Nanobody design against an Oscillospiraceae UPF0102 protein

The site on UPF0102 protein SAMN02910406_01654, from Oscillospiraceae, posed a problem of mixed chemistry. Leucine and isoleucine side chains lay among glutamates, lysines and polar loops, so a binder had to cover nonpolar surface without leaving nearby polar groups short of partners. All structures and outcomes here came from computation, with a predicted interface deciding each comparison in place of an experiment.

Target sequence: MQKKQNSRDIGEDYVCGYLRENGYEILERNFTVRGGEIDIIASQGNKIAFVEVKTRKVGALTTGESAITYTKKQRLIKTARVYLSKKNIKAFCRFDVAVVHHDGGKVVFFKYYRSAFDASSK

Starting nanobody: QVQLVEYGGGSVQAGGYLRLSCVASGSTGYILRMGWYRQAPGKERELVASINVGGSTKYADSVKGRFTISRDNAKNTVYLQMNSLKPEDTAVYYCAARVIGGSSFEYWGQGTQVTVSS

Structure prediction before any mutation:
């Protein structure tokens, strides 16, 4: 039975579909530890991608697609390191951002930013 | 390079159970998915179950509800708990691993025989 989806599910589901069509394997979604969370973790080639999904419904009062703050970047980097340690993974990694706008349950804008920042960025 | 060693094969009567394990060694930090394949005489090798580092599993329809795959990341080991075994489950069971950068399972164990008698 098809269930109604919230805004976060629409964005994340779309991004997962995009990643699979582009040769990624989804390793985990919504990985959460104290102090941080990562929306999608996927592999492509010789790298692990940690993906932040920014989702907006068209007509919402906020326009919400600001750059990821320094503080948010640091939380993502820390959370990614915890993931790699817990899973005993030694692969190279990168941090990606996906932007999704939806209207009436359909995606109307999508952009994917590979390597939006790295662990050494400020 | 990754090496895989299977344990736990053997003979049981129908309705019985077995637990297989597969220990990985070598460059294990690059393993993204491990799994079990089986091959019965005269048949093609088929996927039984697999699990990735995040815990996502796949099962053949013929084993759903009876077999459970699990992993211990710290020990680089995957397990296959096989319950309610049937004569049709008789096969050589192979552990397999896929590493980052690969598109298919590239590393294989030697296989372990499972025989289920009626």
């Amino acid at each position: 039975m098809q269930k109604k989806q919230n805004s976060r599910d629409i964005g994340e589901d779309y991004v997962c579909g995009y990643l699979r069509e582009n040769g990624y394997e989804i390793l985990e979604r919504n990985f959460t530890v104290r102090g941080g969370e990562i929306d999608i973790i996927a592999s492509q080639g010789n790298k692990i991608a940690f993906v932040e999904v920014k989702t907006r419904k068209v007509g919402a009062l906020t326009t919400g697609e600001s750059a990821i703050t320094y503080t948010k970047k640091q939380r993502l980097i820390k959370t990614a390191r915890v993931y790699l340690s817990k899973k005993n993974i030694k692969a190279f990694c990168r941090f990606d951002v996906a932007v999704v706008h939806h209207d009436g349950g359909k995606v109307v804008f999508f952009k994917y930013y590979r390597s939006a920042f790295d662990a050494s960025s400020k | 390079q990754v090496q895989l060693v299977e344990y736990g094969g053997g003979s049981v009567q129908a309705g019985g159970y077995l637990r297989l394990s597969c220990v990985a060694s070598g460059s294990t930090g690059y393993i993204l998915r491990m799994g079990w394949y089986r091959q019965a005489p005269g048949k093609e090798r088929e996927l039984v179950a697999s699990i990735n580092v995040g815990g996502s599993t796949k099962y053949a329809d013929s084993v759903k509800g009876r077999f459970t795959i699990s992993r211990d990341n710290a020990k680089n080991t995957v397990y296959l708990q096989m319950n309610s075994l049937k004569p049709e489950d008789t096969a050589v069971y192979y552990c397999a691993a896929r590493v980052i950068g690969g598109s298919s399972f590239e590393y294989w164990g030697q296989g372990t025989q499972v025989t289920v008698s009626s």

Numbering is sequential along each chain and follows no antibody scheme. Every change was made to the nanobody, and each design was built on and compared with the incumbent, the best design up to that point.

The first design combined G102S and E106D in CDR3, where neither original residue had a steady target contact. Predicted engagement with the target intensified, and this became the incumbent. The new residues made no steady contact either, leaving the gain unexplained and neither change individually credited.

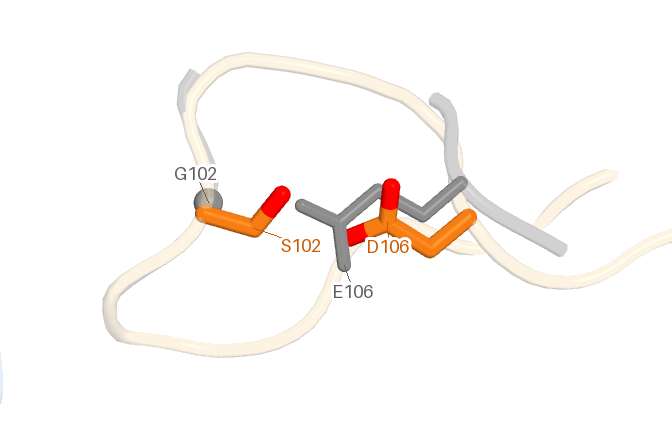
G102S and E106D, with old side chains gray and new ones orange; target residues, blue in close-ups, are too distant to appear here. These views use one predicted model apiece and draw its polar contacts as dashes; the text counts only contacts that most of the models share.

I100N replaced a CDR3 isoleucine that rested against target N46, K47, I48 and A91. According to the model, it greatly diminished binding. No reliable binding arrangement emerged, probably because a polar amide was a poor substitute for a branched hydrocarbon beside target I48 and A91.

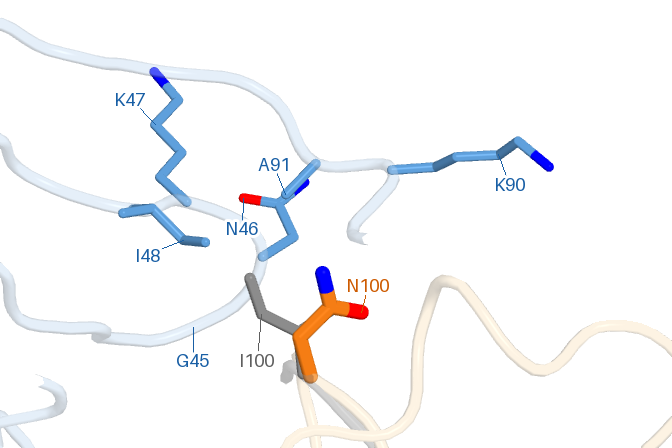
I100N among target G45, N46, K47, I48, K90 and A91.

I100W altered the same isoleucine, together with G29E in CDR1, where the glycine shared a backbone hydrogen bond with target K90. For predicted binding, the pair was very harmful. The nanobody could not be placed with confidence. The indole may have been too bulky, though its effect was not separated from the glutamate's.

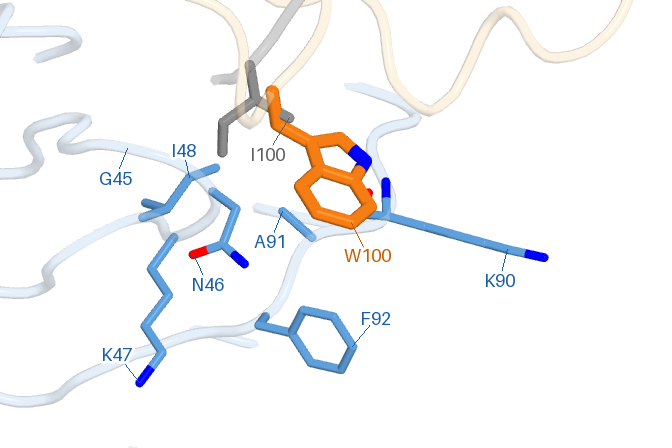
I100W beside target G45 to I48 and K90 to F92.

R98K exchanged the CDR3 arginine that formed a salt bridge with target E25. Modelled engagement remained about steady, and the incumbent stayed. The lysine only grazed E25, suggesting that a nearby positive charge could serve without that exact bridge.

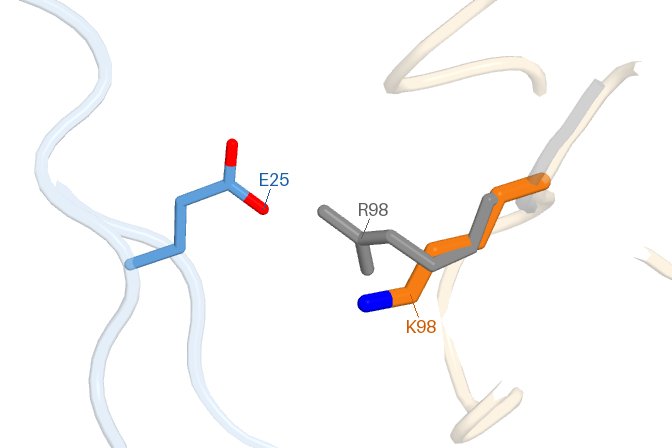
R98K beside target E25.

R98N changed that arginine again, alongside G101N at a CDR3 glycine whose backbone bonded to that of target G45. The model indicated much weaker binding. It found no convincing complex, which could reflect the lost charge, a side chain crowding the backbone contact, or both.

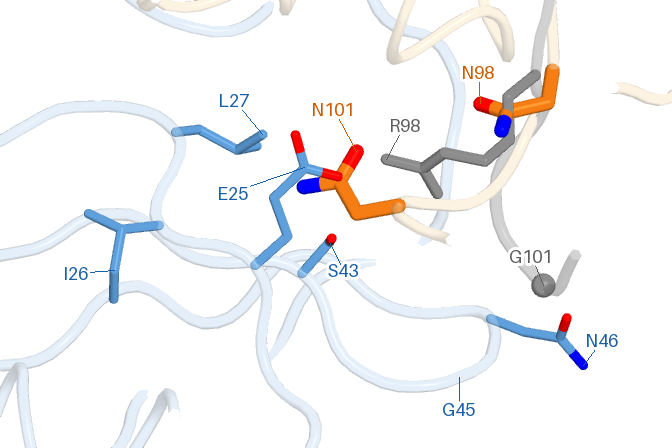
R98N and G101N, laid onto the earlier design's pose, near target E25 to L27, S43, G45 and N46.

G29R and V53Y changed the backbone partner of target K90 and a CDR2 valine nestled against target L27 and I89. Together they were severely harmful to predicted binding. Placement became uncertain; tyrosine may have overfilled the valine's space, but the arginine could also have contributed.

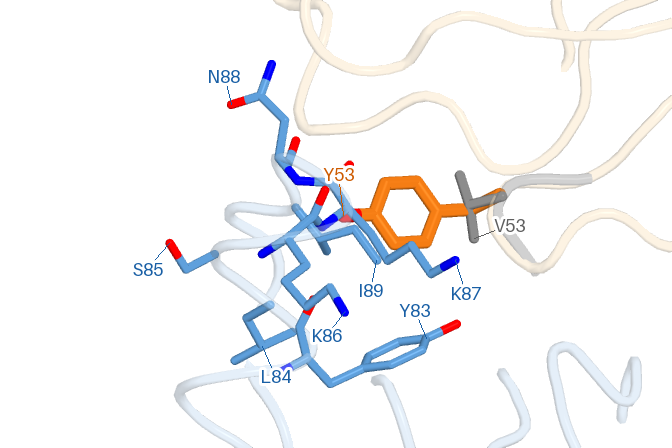
V53Y, laid onto the earlier design's pose, against target Y83 to I89.

Y30P replaced a CDR1 tyrosine lying against target K90 and A91, while G54L replaced a CDR2 glycine that skimmed target L27, E28, Y83 and K87. Computed engagement faded sharply. No dependable structure of the complex resulted. Loss of the ring, proline's backbone restriction and crowding by leucine were all plausible causes.

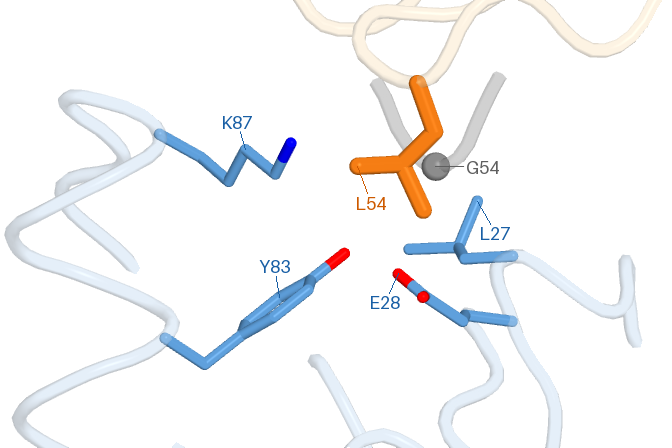
G54L near target L27, E28, Y83 and K87.

N52S shortened a CDR2 asparagine that hydrogen-bonded to target E25 and the backbone of target I26 while touching target L27. By the model's account, binding fell steeply. The nanobody had no well-defined position, probably because serine lacked the reach and the polar groups to hold both partners at once.

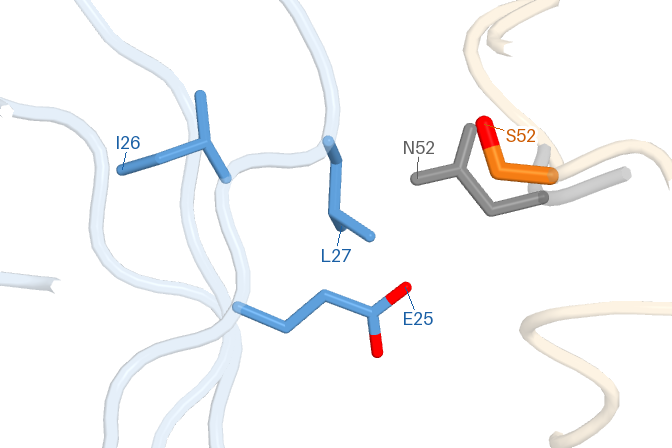
N52S beside target E25, I26 and L27.

T28Y enlarged a CDR1 threonine that only brushed target N88. For expected binding, this was very damaging. The model offered no trustworthy arrangement. The faint original contact did not explain so large a loss, although the ring might have disturbed the loop.

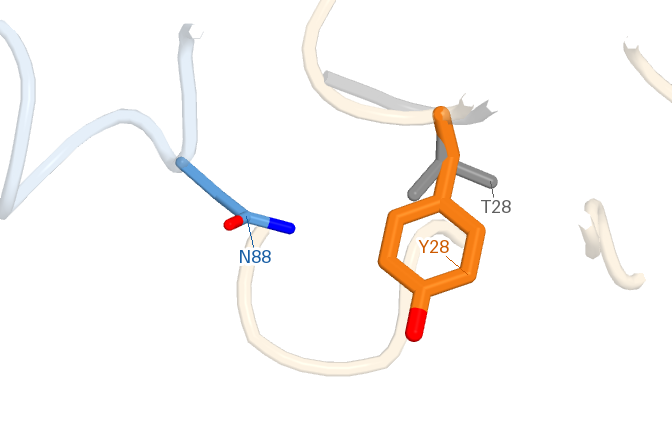
T28Y beside target N88.

L32I swapped a CDR1 leucine touching target I48 for its isomer. Predicted engagement strengthened, and the change joined G102S and E106D in the incumbent. The isoleucine lay against target L27 and S43 instead. Branching closer to the backbone probably suited the surface around L27, which binder N52 and V53 already contacted.

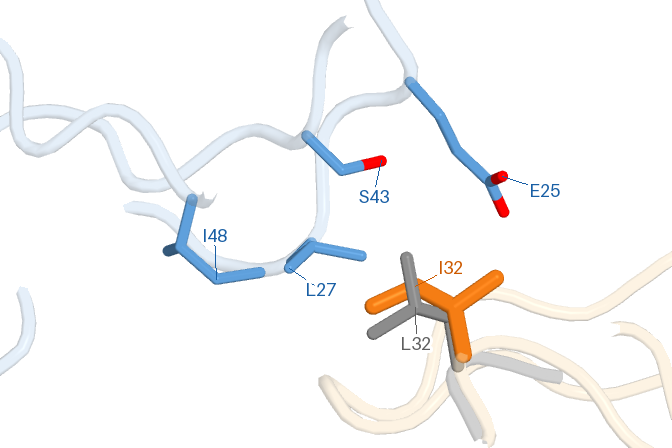
L32I among target E25, L27, S43 and I48.

G54V altered the glycine now skimming target L27, E28 and Y83, and I100H the isoleucine set against target N46, K47, I48 and A91. The model pointed to greatly diminished binding. It could not settle on a complex. Valine may have lacked room, and histidine's flat, polar ring may have fitted the isoleucine's place poorly.

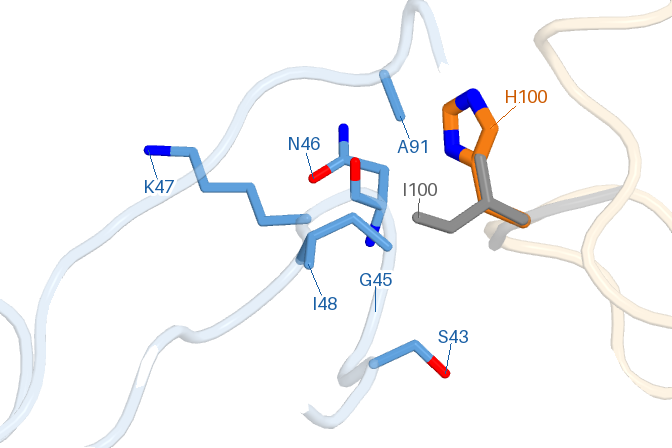
I100H, laid onto the earlier design's pose, among target S43, G45 to I48 and A91.

G29Q, made alone, added a side chain to the glycine bonded to the backbone of target K90. It was harmful to predicted binding. Glutamine kept the bond and leaned on K90, but binder Y30 and I100 both lost contact with target A91. Accommodating it seemingly displaced other parts of the interface.

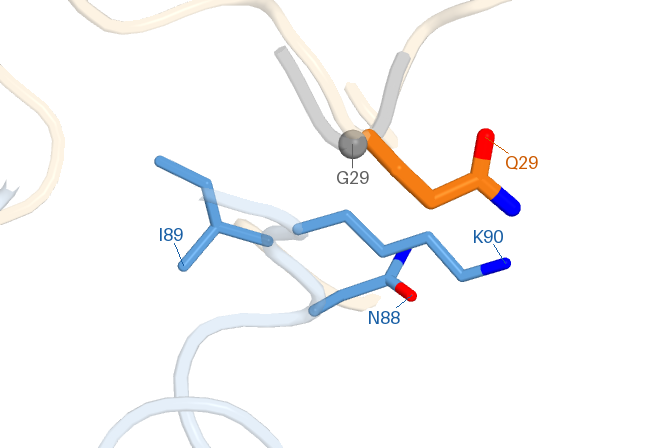
G29Q beside target N88, I89 and K90.

G55L replaced a CDR2 glycine in faint contact with target L27. Modelled engagement faded. The leucine found no steady partner, so contacts explained little; the loop may have preferred glycine's backbone freedom.

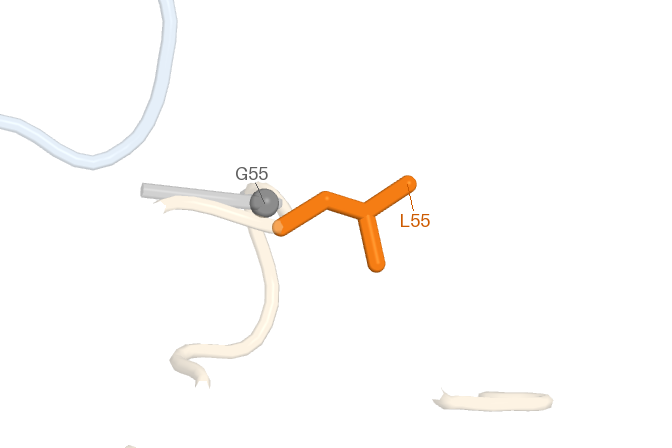
G55L, with no target residue close enough to be drawn.

G54S put a small polar side chain on the glycine that brushed target L27, E28 and Y83. In the prediction, binding dropped sharply. No credible placement remained, as in the paired designs carrying leucine or valine here. This single change suggested that the position needed either glycine's size or its unusual backbone angles.

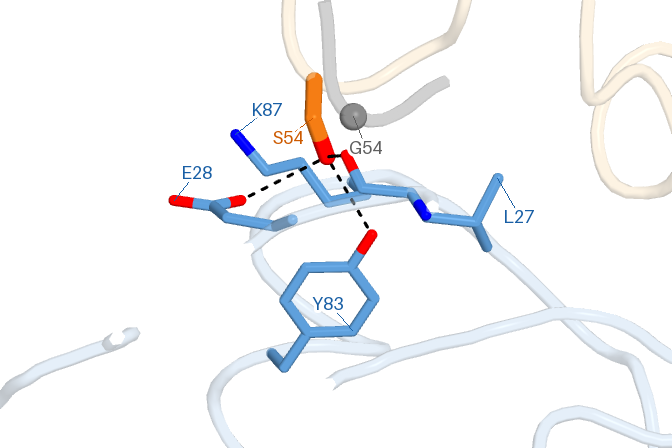
G54S near target L27, E28, Y83 and K87.

G29N and Y30L changed adjacent CDR1 residues, the glycine bonded to target K90 and the tyrosine covering target K90 and A91. For computed binding, the combination was very harmful. Asparagine retained the backbone bond and touched target N88 and K90, but leucine scarcely reached K90, and binder framework residue N73 came away from target K87. Lost aromatic packing and a shifted loop may both have mattered.

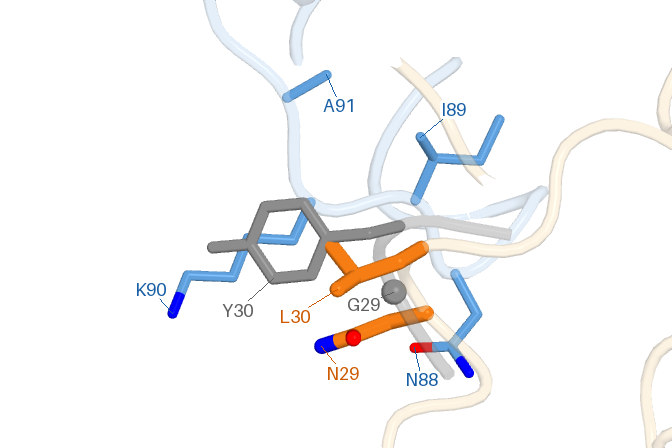
G29N and Y30L along target N88, I89, K90 and A91.

G29F placed an aromatic ring on the same backbone partner of target K90. Predicted engagement weakened. The bond survived and the ring met target N88 and K90, yet binder Y30 and I100 again lost target A91. As with glutamine, the added local contact apparently failed to repay the packing lost elsewhere.

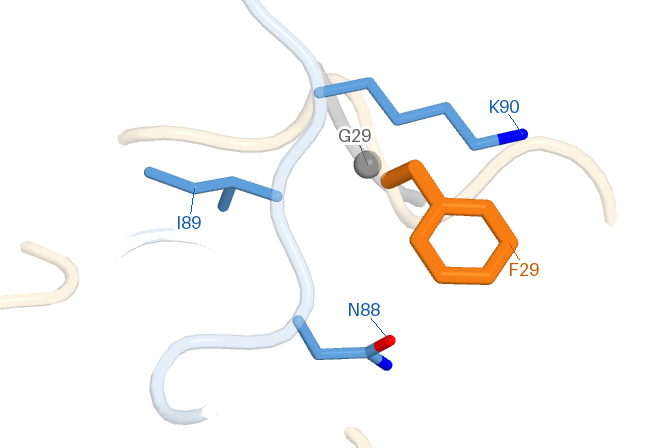
G29F beside target N88, I89 and K90.

R33N replaced the CDR1 arginine salt-bridged to target E25, and G101A the glycine bonded to the backbone of target G45. The model suggested a large loss of binding. Asparagine offered E25 a neutral hydrogen bond, while alanine touched target N46 and lacked the G45 bond. Either the missing charge pair or the missing backbone bond could have been responsible.

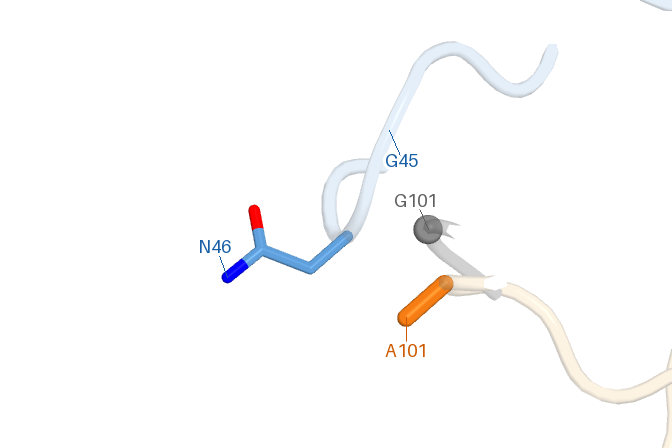
G101A beside target G45 and N46.

S56I changed a CDR2 serine that grazed target I26, and V99R a CDR3 valine with no steady target contact. For predicted binding, the pair was beneficial, and both entered the incumbent. Isoleucine settled against target I26 and L27, arginine found no steady partner, and binder I100 gained contact with target S43. Extra nonpolar coverage was a plausible reason, but neither change was tested alone.

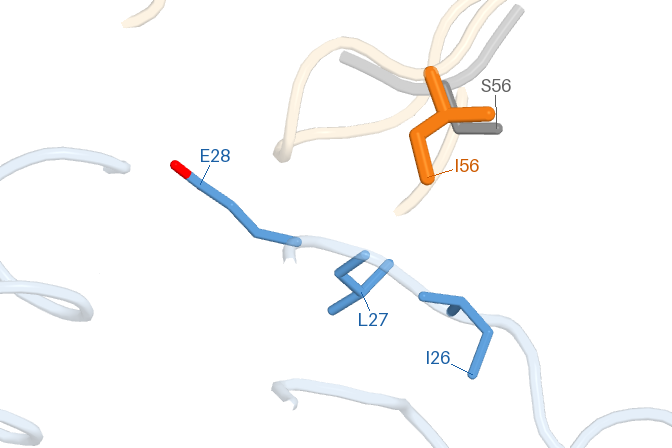
S56I beside target I26, L27 and E28.

The best design overall carried L32I, S56I, V99R, G102S and E106D. Its predicted binding was far better than that of the starting nanobody, with moderate confidence in the modelled interface.

Final nanobody: QVQLVEYGGGSVQAGGYLRLSCVASGSTGYIIRMGWYRQAPGKERELVASINVGGITKYADSVKGRFTISRDNAKNTVYLQMNSLKPEDTAVYYCAARRIGSSSFDYWGQGTQVTVSS

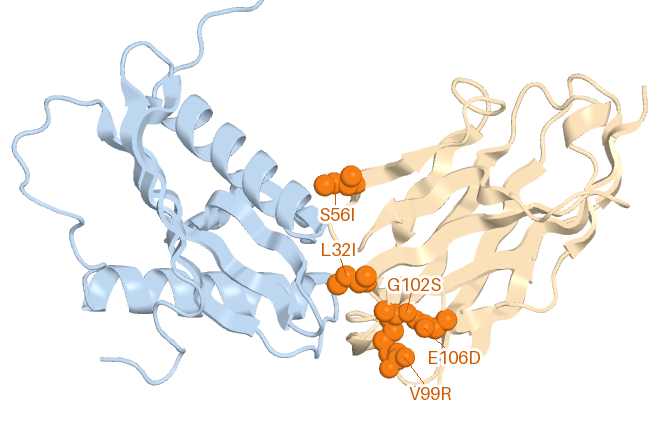
The whole final complex, with the target pale blue, the nanobody pale orange and side chains that differ from the start as orange spheres.

Taken together, the predictions favored branched aliphatic side chains around target L27, supplied by binder I32, V53 and I56, and an isoleucine at binder position 100 against target I48 and A91. They favored polar partners for target E25: binder N52, which also reached the backbone of target I26, and the positive charges of binder R33 and R98, with lysine tolerated at 98. Binder Y30 laid an aromatic ring against target K90 and A91, while binder G29 and G101 made backbone bonds to target K90 and G45, respectively.

The predictions argued against side chains at binder G29, G54 or G55, a tyrosine at 28, a serine at 52 and an asparagine at 100. Replacing binder Y30, R33, V53 or G101, or putting a ring at 100, also fared poorly, though only in paired changes. In the models, this target preferred compact nonpolar packing around a preserved set of hydrogen bonds, with the interface glycines left in place.